# Reading the interface between a nanobody and Cas2

The target is Cas2, a CRISPR-associated endoribonuclease from Cyanophyceae. The binder is a 119-residue nanobody, numbered sequentially along its chain.

Target sequence: MLLYIVVYDIPCDKRRKKVSDLLEGYRQRVQYSVFESVLTASKYDELRKRLRKRVKSEEDSLRFYPISHHPPV

Starting nanobody: EVQLVESGGGVVQPGGSLRLSCAASGSTVRGQVLAWYRQAPGKQRELVALITMGGRLLSADSVKGRFTISRVNAKDTVYLQMNSLRPEDTALYYCYMLIVRGLIPNDYWGQGTLVTVSS

Predicted complex (target, then binder):
């Protein structure tokens, strides 16, 4: 299980709400446009794929920051 | 600038206890991702314990029940209470903080404090 931080910037209100609603199903909004969740790798892969379907890559920013158990020095 | 300074490392016998401290300056610790990592000679740096932004506590299986991460927001200080120490806990221990300001995460590391557990 890792901590994943999801950060997004989505100008479109409809797409932003769909992303926000999906992330709230994975637990905790910590700031506007910032969520965190502790997930298995398989649950993370599922979340990432579902989020990608809800954004337009040319207009939206969607970033994932896994908190590594073994960070590089 | 954000700085993290660890202290409290030392030499201790197996079964002993230590408390590590990490003083933050240039930022608060409230609401941040906070963690302790360790690196033993010849090994990769590894996560020991973490506080999520929402305050959930996580720890590595190897230290579960023995080590406790905590913070005191009023002092901007993070702690690691280490009990029932074992020789395999010997390592350089690093404080870590992740700050998400706007949409940009920035991480910060301390210099490390050495813990040696030996007979």

The site is largely a surface of strands, with hydrophobic target residues such as L3, V7, V34 and V38 beside the acidic D9 and E36. Next to it lies a loop that includes target S68 to P71, which the nanobody's framework contacts.

All structures and binding changes here are computed, and none is confirmed by measurement. Each round mutates the working design, meaning the best so far, and is compared with it.

## The CDR loops on the target's strands

Round 1 combines V33T, R56K and L103V. Binder V33 rests on target L3, R56 on target V38, and L103 on target V7, Y8 and D9. Is binding lower or higher afterward?

Prediction: much lower, and the model cannot place the variant reliably. A shorter side chain at 103 may fall short of its patch, but the mutations cannot be judged separately.

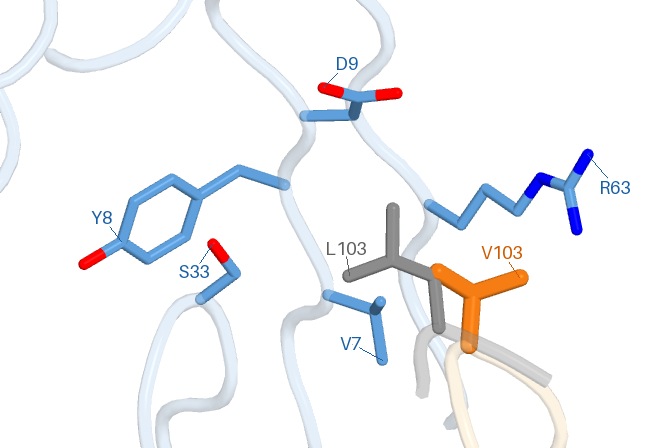
L103V beside target V7, Y8 and D9, with the old side chain gray, the new one orange and target residues blue. Throughout, dashed lines are the polar contacts of just the one model drawn; only those that persist from model to model count as bonds in the text.

Round 2 makes T52R, M53L and G54A in CDR2. All three original residues hydrogen-bond to target E36; T52 also touches target L3, and M53 lies against target V30, Q31 and E36. Does the variant retain less affinity?

Prediction: yes, far less, with no dependable pose. Arginine could pair with an acid in principle, but its bulk may disrupt this close-fitting loop.

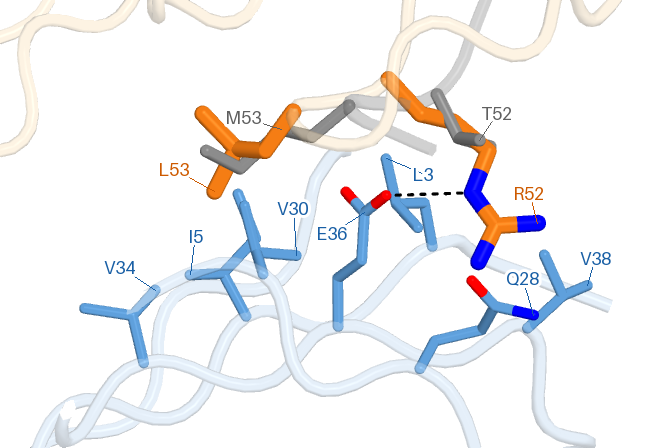
T52R and M53L near target L3, V30 and E36.

Round 3 pairs V100S with L103N in CDR3. V100 touches target V34 and bonds through its backbone to target Q31, while L103 covers target V7 to D9. Does the binder become less sticky?

Prediction: yes, much less, and its placement is uncertain. Both mutations trade hydrophobic groups for polar ones, probably a poor match for the target's valines.

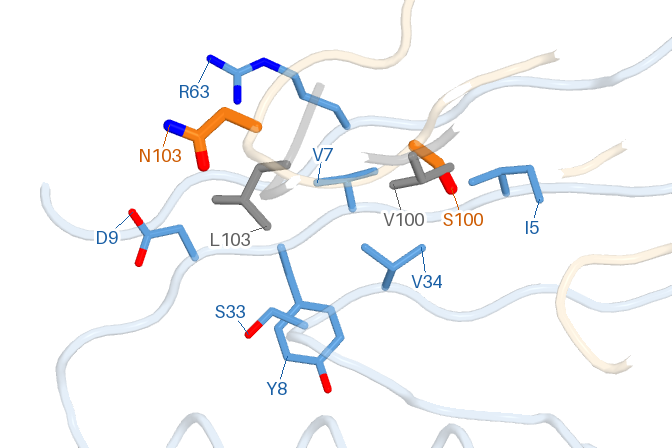
V100S and L103N near target V7, D9 and V34.

Round 4 tests L103P alone, replacing the leucine on target V7, Y8 and D9. Is this a gain, a loss or neutral?

Prediction: a loss. The proline's backbone bonds to target Y65 and binder M53 reaches target I5, but the leucine's packing disappears. That packing appears to be worth more than the new contacts.

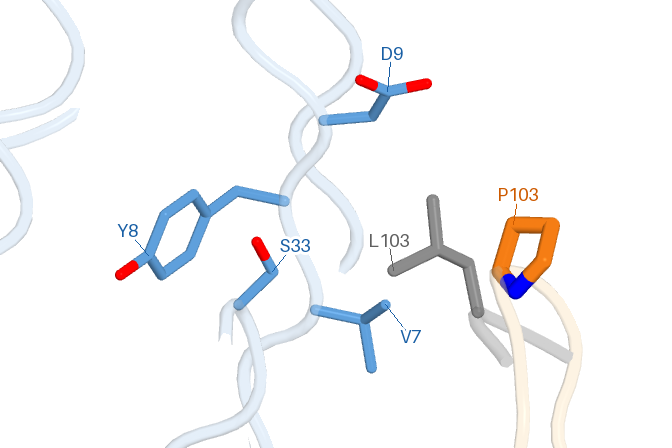
L103P beside target V7, Y8 and D9.

Round 5 makes P105L, at a CDR3 proline resting on target Y65. Does binding fall or rise?

Prediction: it rises, and P105L enters the working design. Leucine keeps the Y65 contact and adds target V7, while binder G102 gains a backbone bond to target Q31. Either the longer reach or release from proline's rigid backbone could explain this.

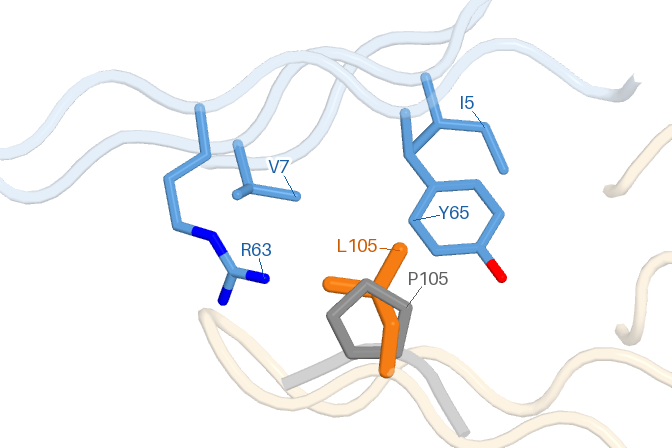
P105L near target V7 and Y65.

Round 6 combines V33D, L50F and L105I. V33 touches target L3, L50 touches target L3 and I67, and L105 touches target V7 and Y65. Does the variant hold less affinity than the working design?

Prediction: yes, far less, and no credible pose emerges. Burying a charge beside target L3 is a plausible cost, as is crowding by phenylalanine.

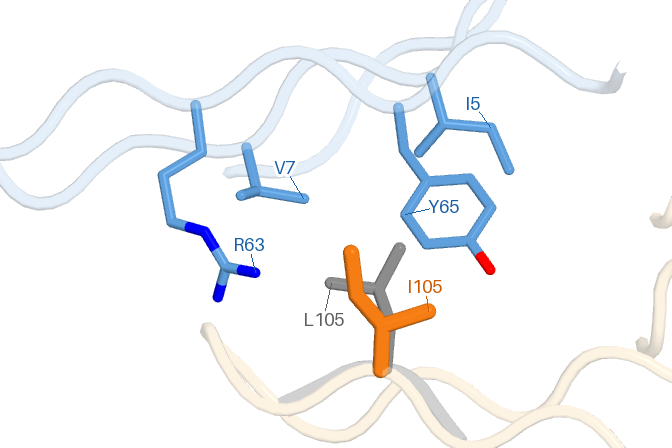
L105I, overlaid on the earlier design's pose, near target V7 and Y65.

## Around target E36 and the CDR3 patch

Round 7 makes T52S and G54S. T52 touches target L3 and hydrogen-bonds to target E36, which G54 binds through its backbone. Does the binder lose stickiness?

Prediction: no, it becomes stickier, and both mutations are kept. S52 preserves threonine's contacts, and S54 adds a side-chain bond to E36, although binder M53 stops packing against that residue. Small hydroxyl groups seem well suited to surrounding the carboxylate.

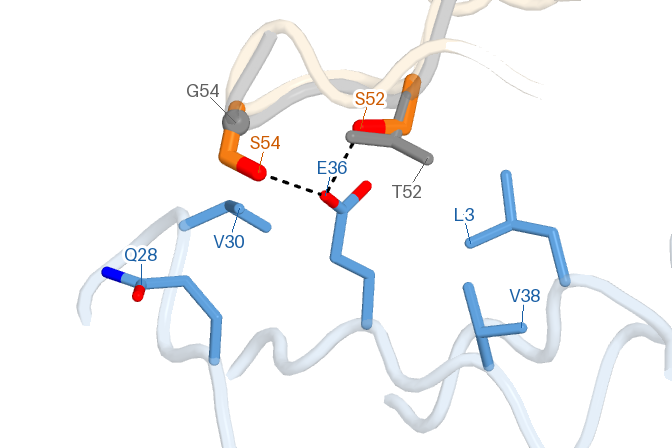
T52S and G54S near target L3 and E36.

Round 8 pairs Y96L with L105A. Y96 only grazes target I67, while L105 lies on target V7 and Y65. Gain, loss or neutral?

Prediction: roughly neutral, so the working design stands. L96 makes no lasting contact, and A105 keeps Y65 but loses V7. Binder L103 gains contacts with target R63 and Y65, which may offset this and losses at binder L50 and G102. Position 105 apparently need not be large.

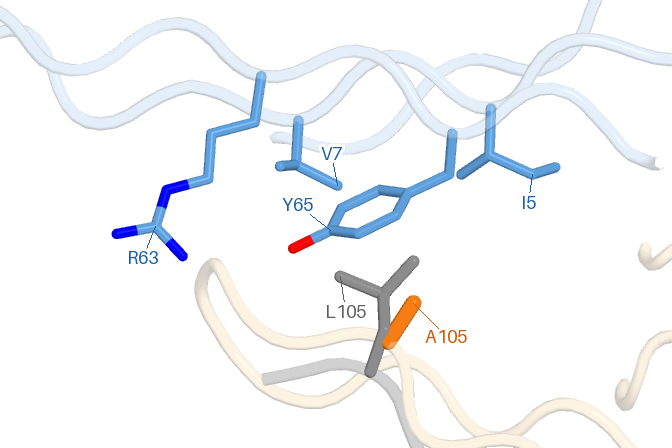
L105A near target V7 and Y65.

Round 9 makes V33I and L103G. V33 sits on target L3; L103 spans target V7, Y8, D9 and S61, with a backbone bond to target R63. Is binding lower or higher?

Prediction: lower. I33 extends to target I5, but G103 merely brushes target V7 and R63. Removing the leucine side chain is the likelier cause, consistent with round 4.

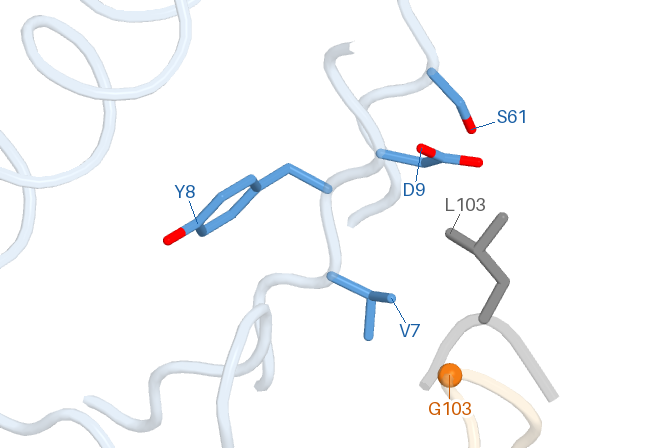
L103G beside target V7, Y8, D9 and S61.

Round 10 combines L50Y and L103E. L50 touches target L3 and I67, and L103 occupies the patch around target V7 and D9. Does the variant retain less affinity?

Prediction: yes, far less. E103 still reaches V7 but brings a negative charge close to D9, where repulsion is likely. Y50 loses I67 and binder L58 leaves target V38, so the damage may be shared.

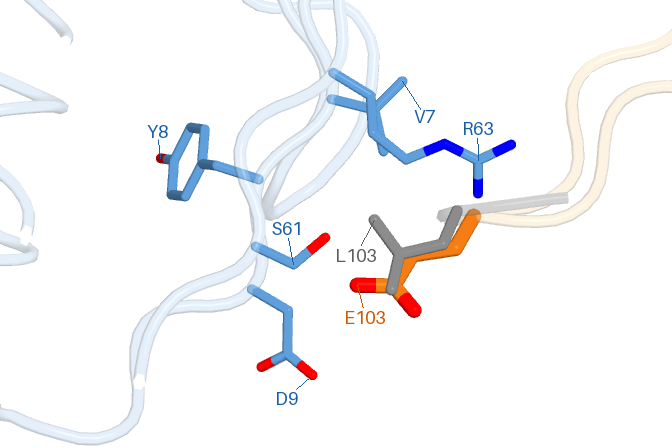
L103E near target V7, D9 and R63.

Round 11 makes M53W and G102S. M53 touches target V30 and bonds through its backbone to target E36; G102's backbone bonds to target Q31. Does the binder become less sticky?

Prediction: yes, much less, with no trustworthy pose. A rigid indole may not fit where flexible methionine does, or the CDR3 loop may need glycine's freedom.

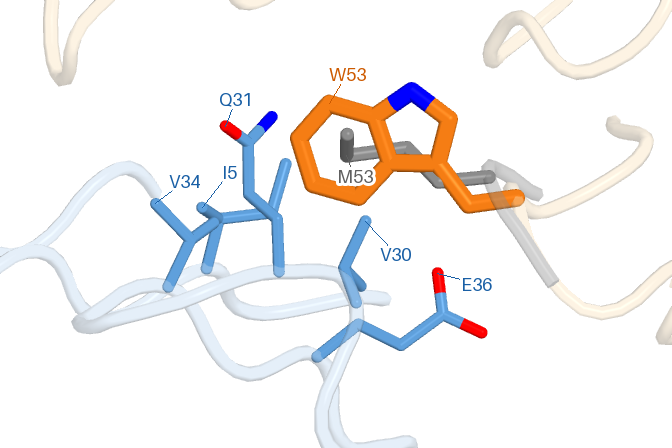
M53W near target V30, Q31 and E36.

## The surface around target L3 and V38

Round 12 combines L58F, Y96N and R101T. L58 rests on target V38, while Y96 and R101 only skim target I67 and Q31, respectively. Is the result a gain, a loss or neutral?

Prediction: a large loss. F58 still meets V38, and N96 and T101 make no lasting contact. Despite some new packing, binder V33 leaves target L3 and binder R45 leaves target H70 and P71. The binder may have shifted, though the contacts do not show which mutation is responsible.

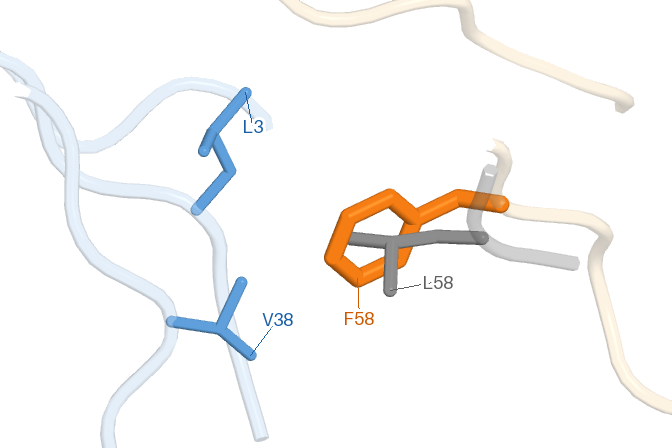
L58F near target L3 and V38.

Round 13 pairs V33T with L58M, at residues lying on target L3 and V38, respectively. Does binding go down or up?

Prediction: up, and both mutations carry forward. T33 lightly touches target L3, I5 and I67, M58 keeps V38, and binder M53 gains target I5. Methionine's flexibility may let CDR2 settle better, though neither mutation is isolated. V33T also appears in round 1, so that loss probably owes more to its companions.

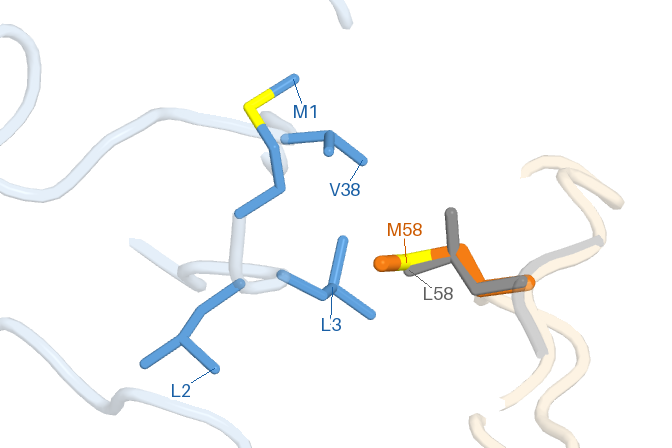
L58M near target L2, L3 and V38.

Round 14 makes L50M and V100T. L50 touches target L3 and I67; V100 touches target V34 and bonds through its backbone to target Q31. Does the variant retain less affinity?

Prediction: yes, less. Both new residues keep those contacts, while binder T33 settles on target I67 and L103 loses target S61. The contacts explain little, though threonine's hydroxyl may be unwelcome beside V34.

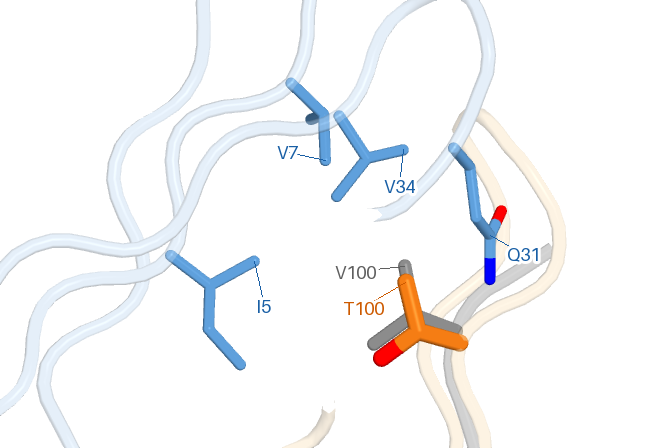
V100T near target Q31 and V34.

## CDR3 and the neighboring target loop

Round 15 combines S52T, L103G and D107E. S52 contacts target L3 and E36, L103 covers the patch around target V7, and D107 hydrogen-bonds to target Y65. Is the binder less sticky afterward?

Prediction: yes, much less. T52 keeps serine's contacts, G103 retains only glancing ones, and E107 bonds to target H70 instead. The framework also shifts, with binder Y37 losing target S68 and P71, and R45 losing its bond to H70. Removing the leucine anchor while reversing T52S may unsettle the whole interface.

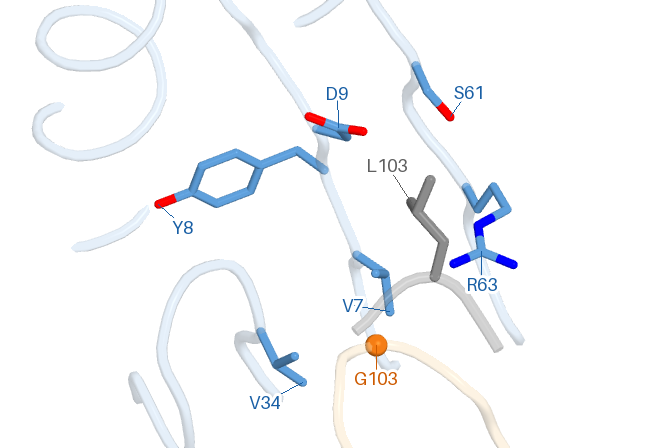
L103G near target V7, V34 and R63.

Round 16 makes S52R and V100W. S52 sits against target L3 and bonds to target E36, while V100 contacts target V34 and Q31. Gain, loss or neutral?

Prediction: a large loss, without a reliable pose. Both replacements are much bulkier and may crowd the interface. Arginine at 52 accompanies the same outcome in round 2, though it is never tested alone.

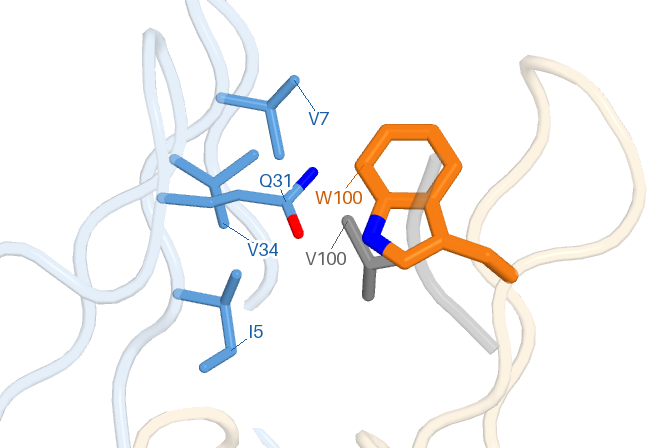
V100W near target Q31 and V34.

Round 17 combines L98N, N106T and D107E. L98 rests on target Y65, D107 hydrogen-bonds to it, and N106 has no stable partner. Is binding lower or higher?

Prediction: higher, and all three join the working design. N98 only brushes target I5 and I67, and neither T106 nor E107 holds a steady contact. Binder L103 gains a backbone bond to Y65, while V100 and G102 lose theirs to target Q31. CDR3 may sit more comfortably, but the contacts offer no clear explanation.

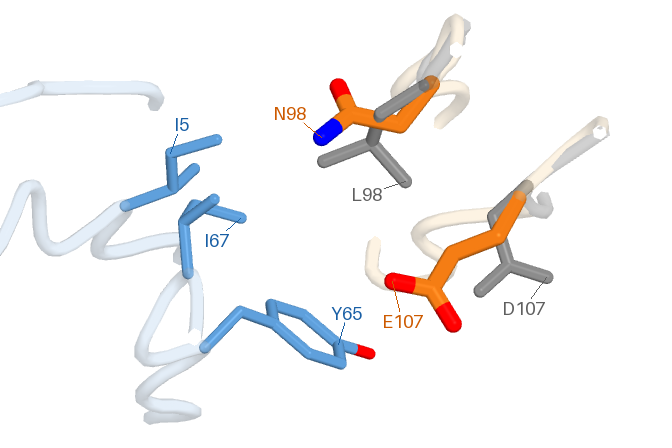
L98N and D107E near target I5, Y65 and I67.

Round 18 pairs L50Y with L103P. L50 touches target L3; L103 packs against target V7, Y8, D9, S61 and R63 and bonds through its backbone to target Y65. Does the variant retain less affinity?

Prediction: yes, far less, and the model finds no convincing placement. L103P alone is a predicted loss in round 4, and a bulky ring at 50 may compound it.

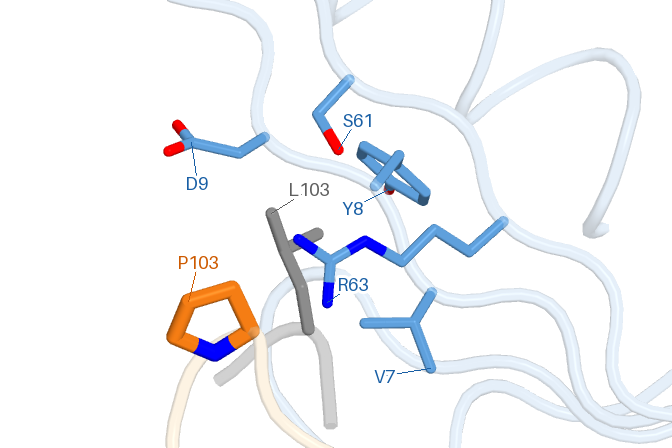
L103P near target V7, D9 and R63.

## The whole interface

The best design comes from round 17 and carries V33T, T52S, G54S, L58M, L98N, P105L, N106T and D107E. It is predicted to bind far better than the starting nanobody, with a confidently modelled interface.

Final nanobody: EVQLVESGGGVVQPGGSLRLSCAASGSTVRGQTLAWYRQAPGKQRELVALISMSGRLMSADSVKGRFTISRVNAKDTVYLQMNSLRPEDTALYYCYMNIVRGLILTEYWGQGTLVTVSS

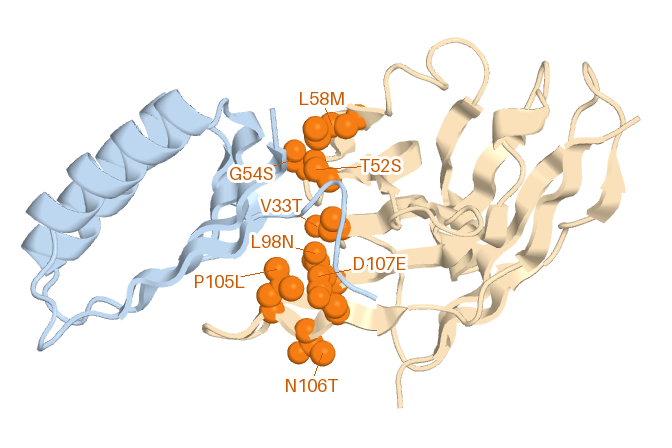
The final complex, with the target pale blue, the binder pale orange and side chains that differ from the start as orange spheres.

The predictions favor leucine at binder position 103, covering target V7, Y8, D9, S61 and R63. Every variant replacing it fares worse, though only proline is tested alone. Nearby, they favor valine at 100 against target V34 and leucine rather than proline at 105 against target Y65, where alanine also seems tolerable.

In CDR2, the favored arrangement puts small hydroxyl side chains at 52 and 54 around target E36. Hydrophobic, nonaromatic residues flank them: L50 on target L3, M53 on target I5 and V30, and M58 beside R56 on target V38. Framework residues Y37, R45, L47 and W109 hold the target's loop from S68 to V73, although no round mutates them.

With the caution that most mutations come in groups, the predictions argue against aromatic rings at binder positions 50, 53, 58 and 100, arginine at 52, and an acid facing target L3 or D9. Above all, they favor keeping the leucine packing at 103.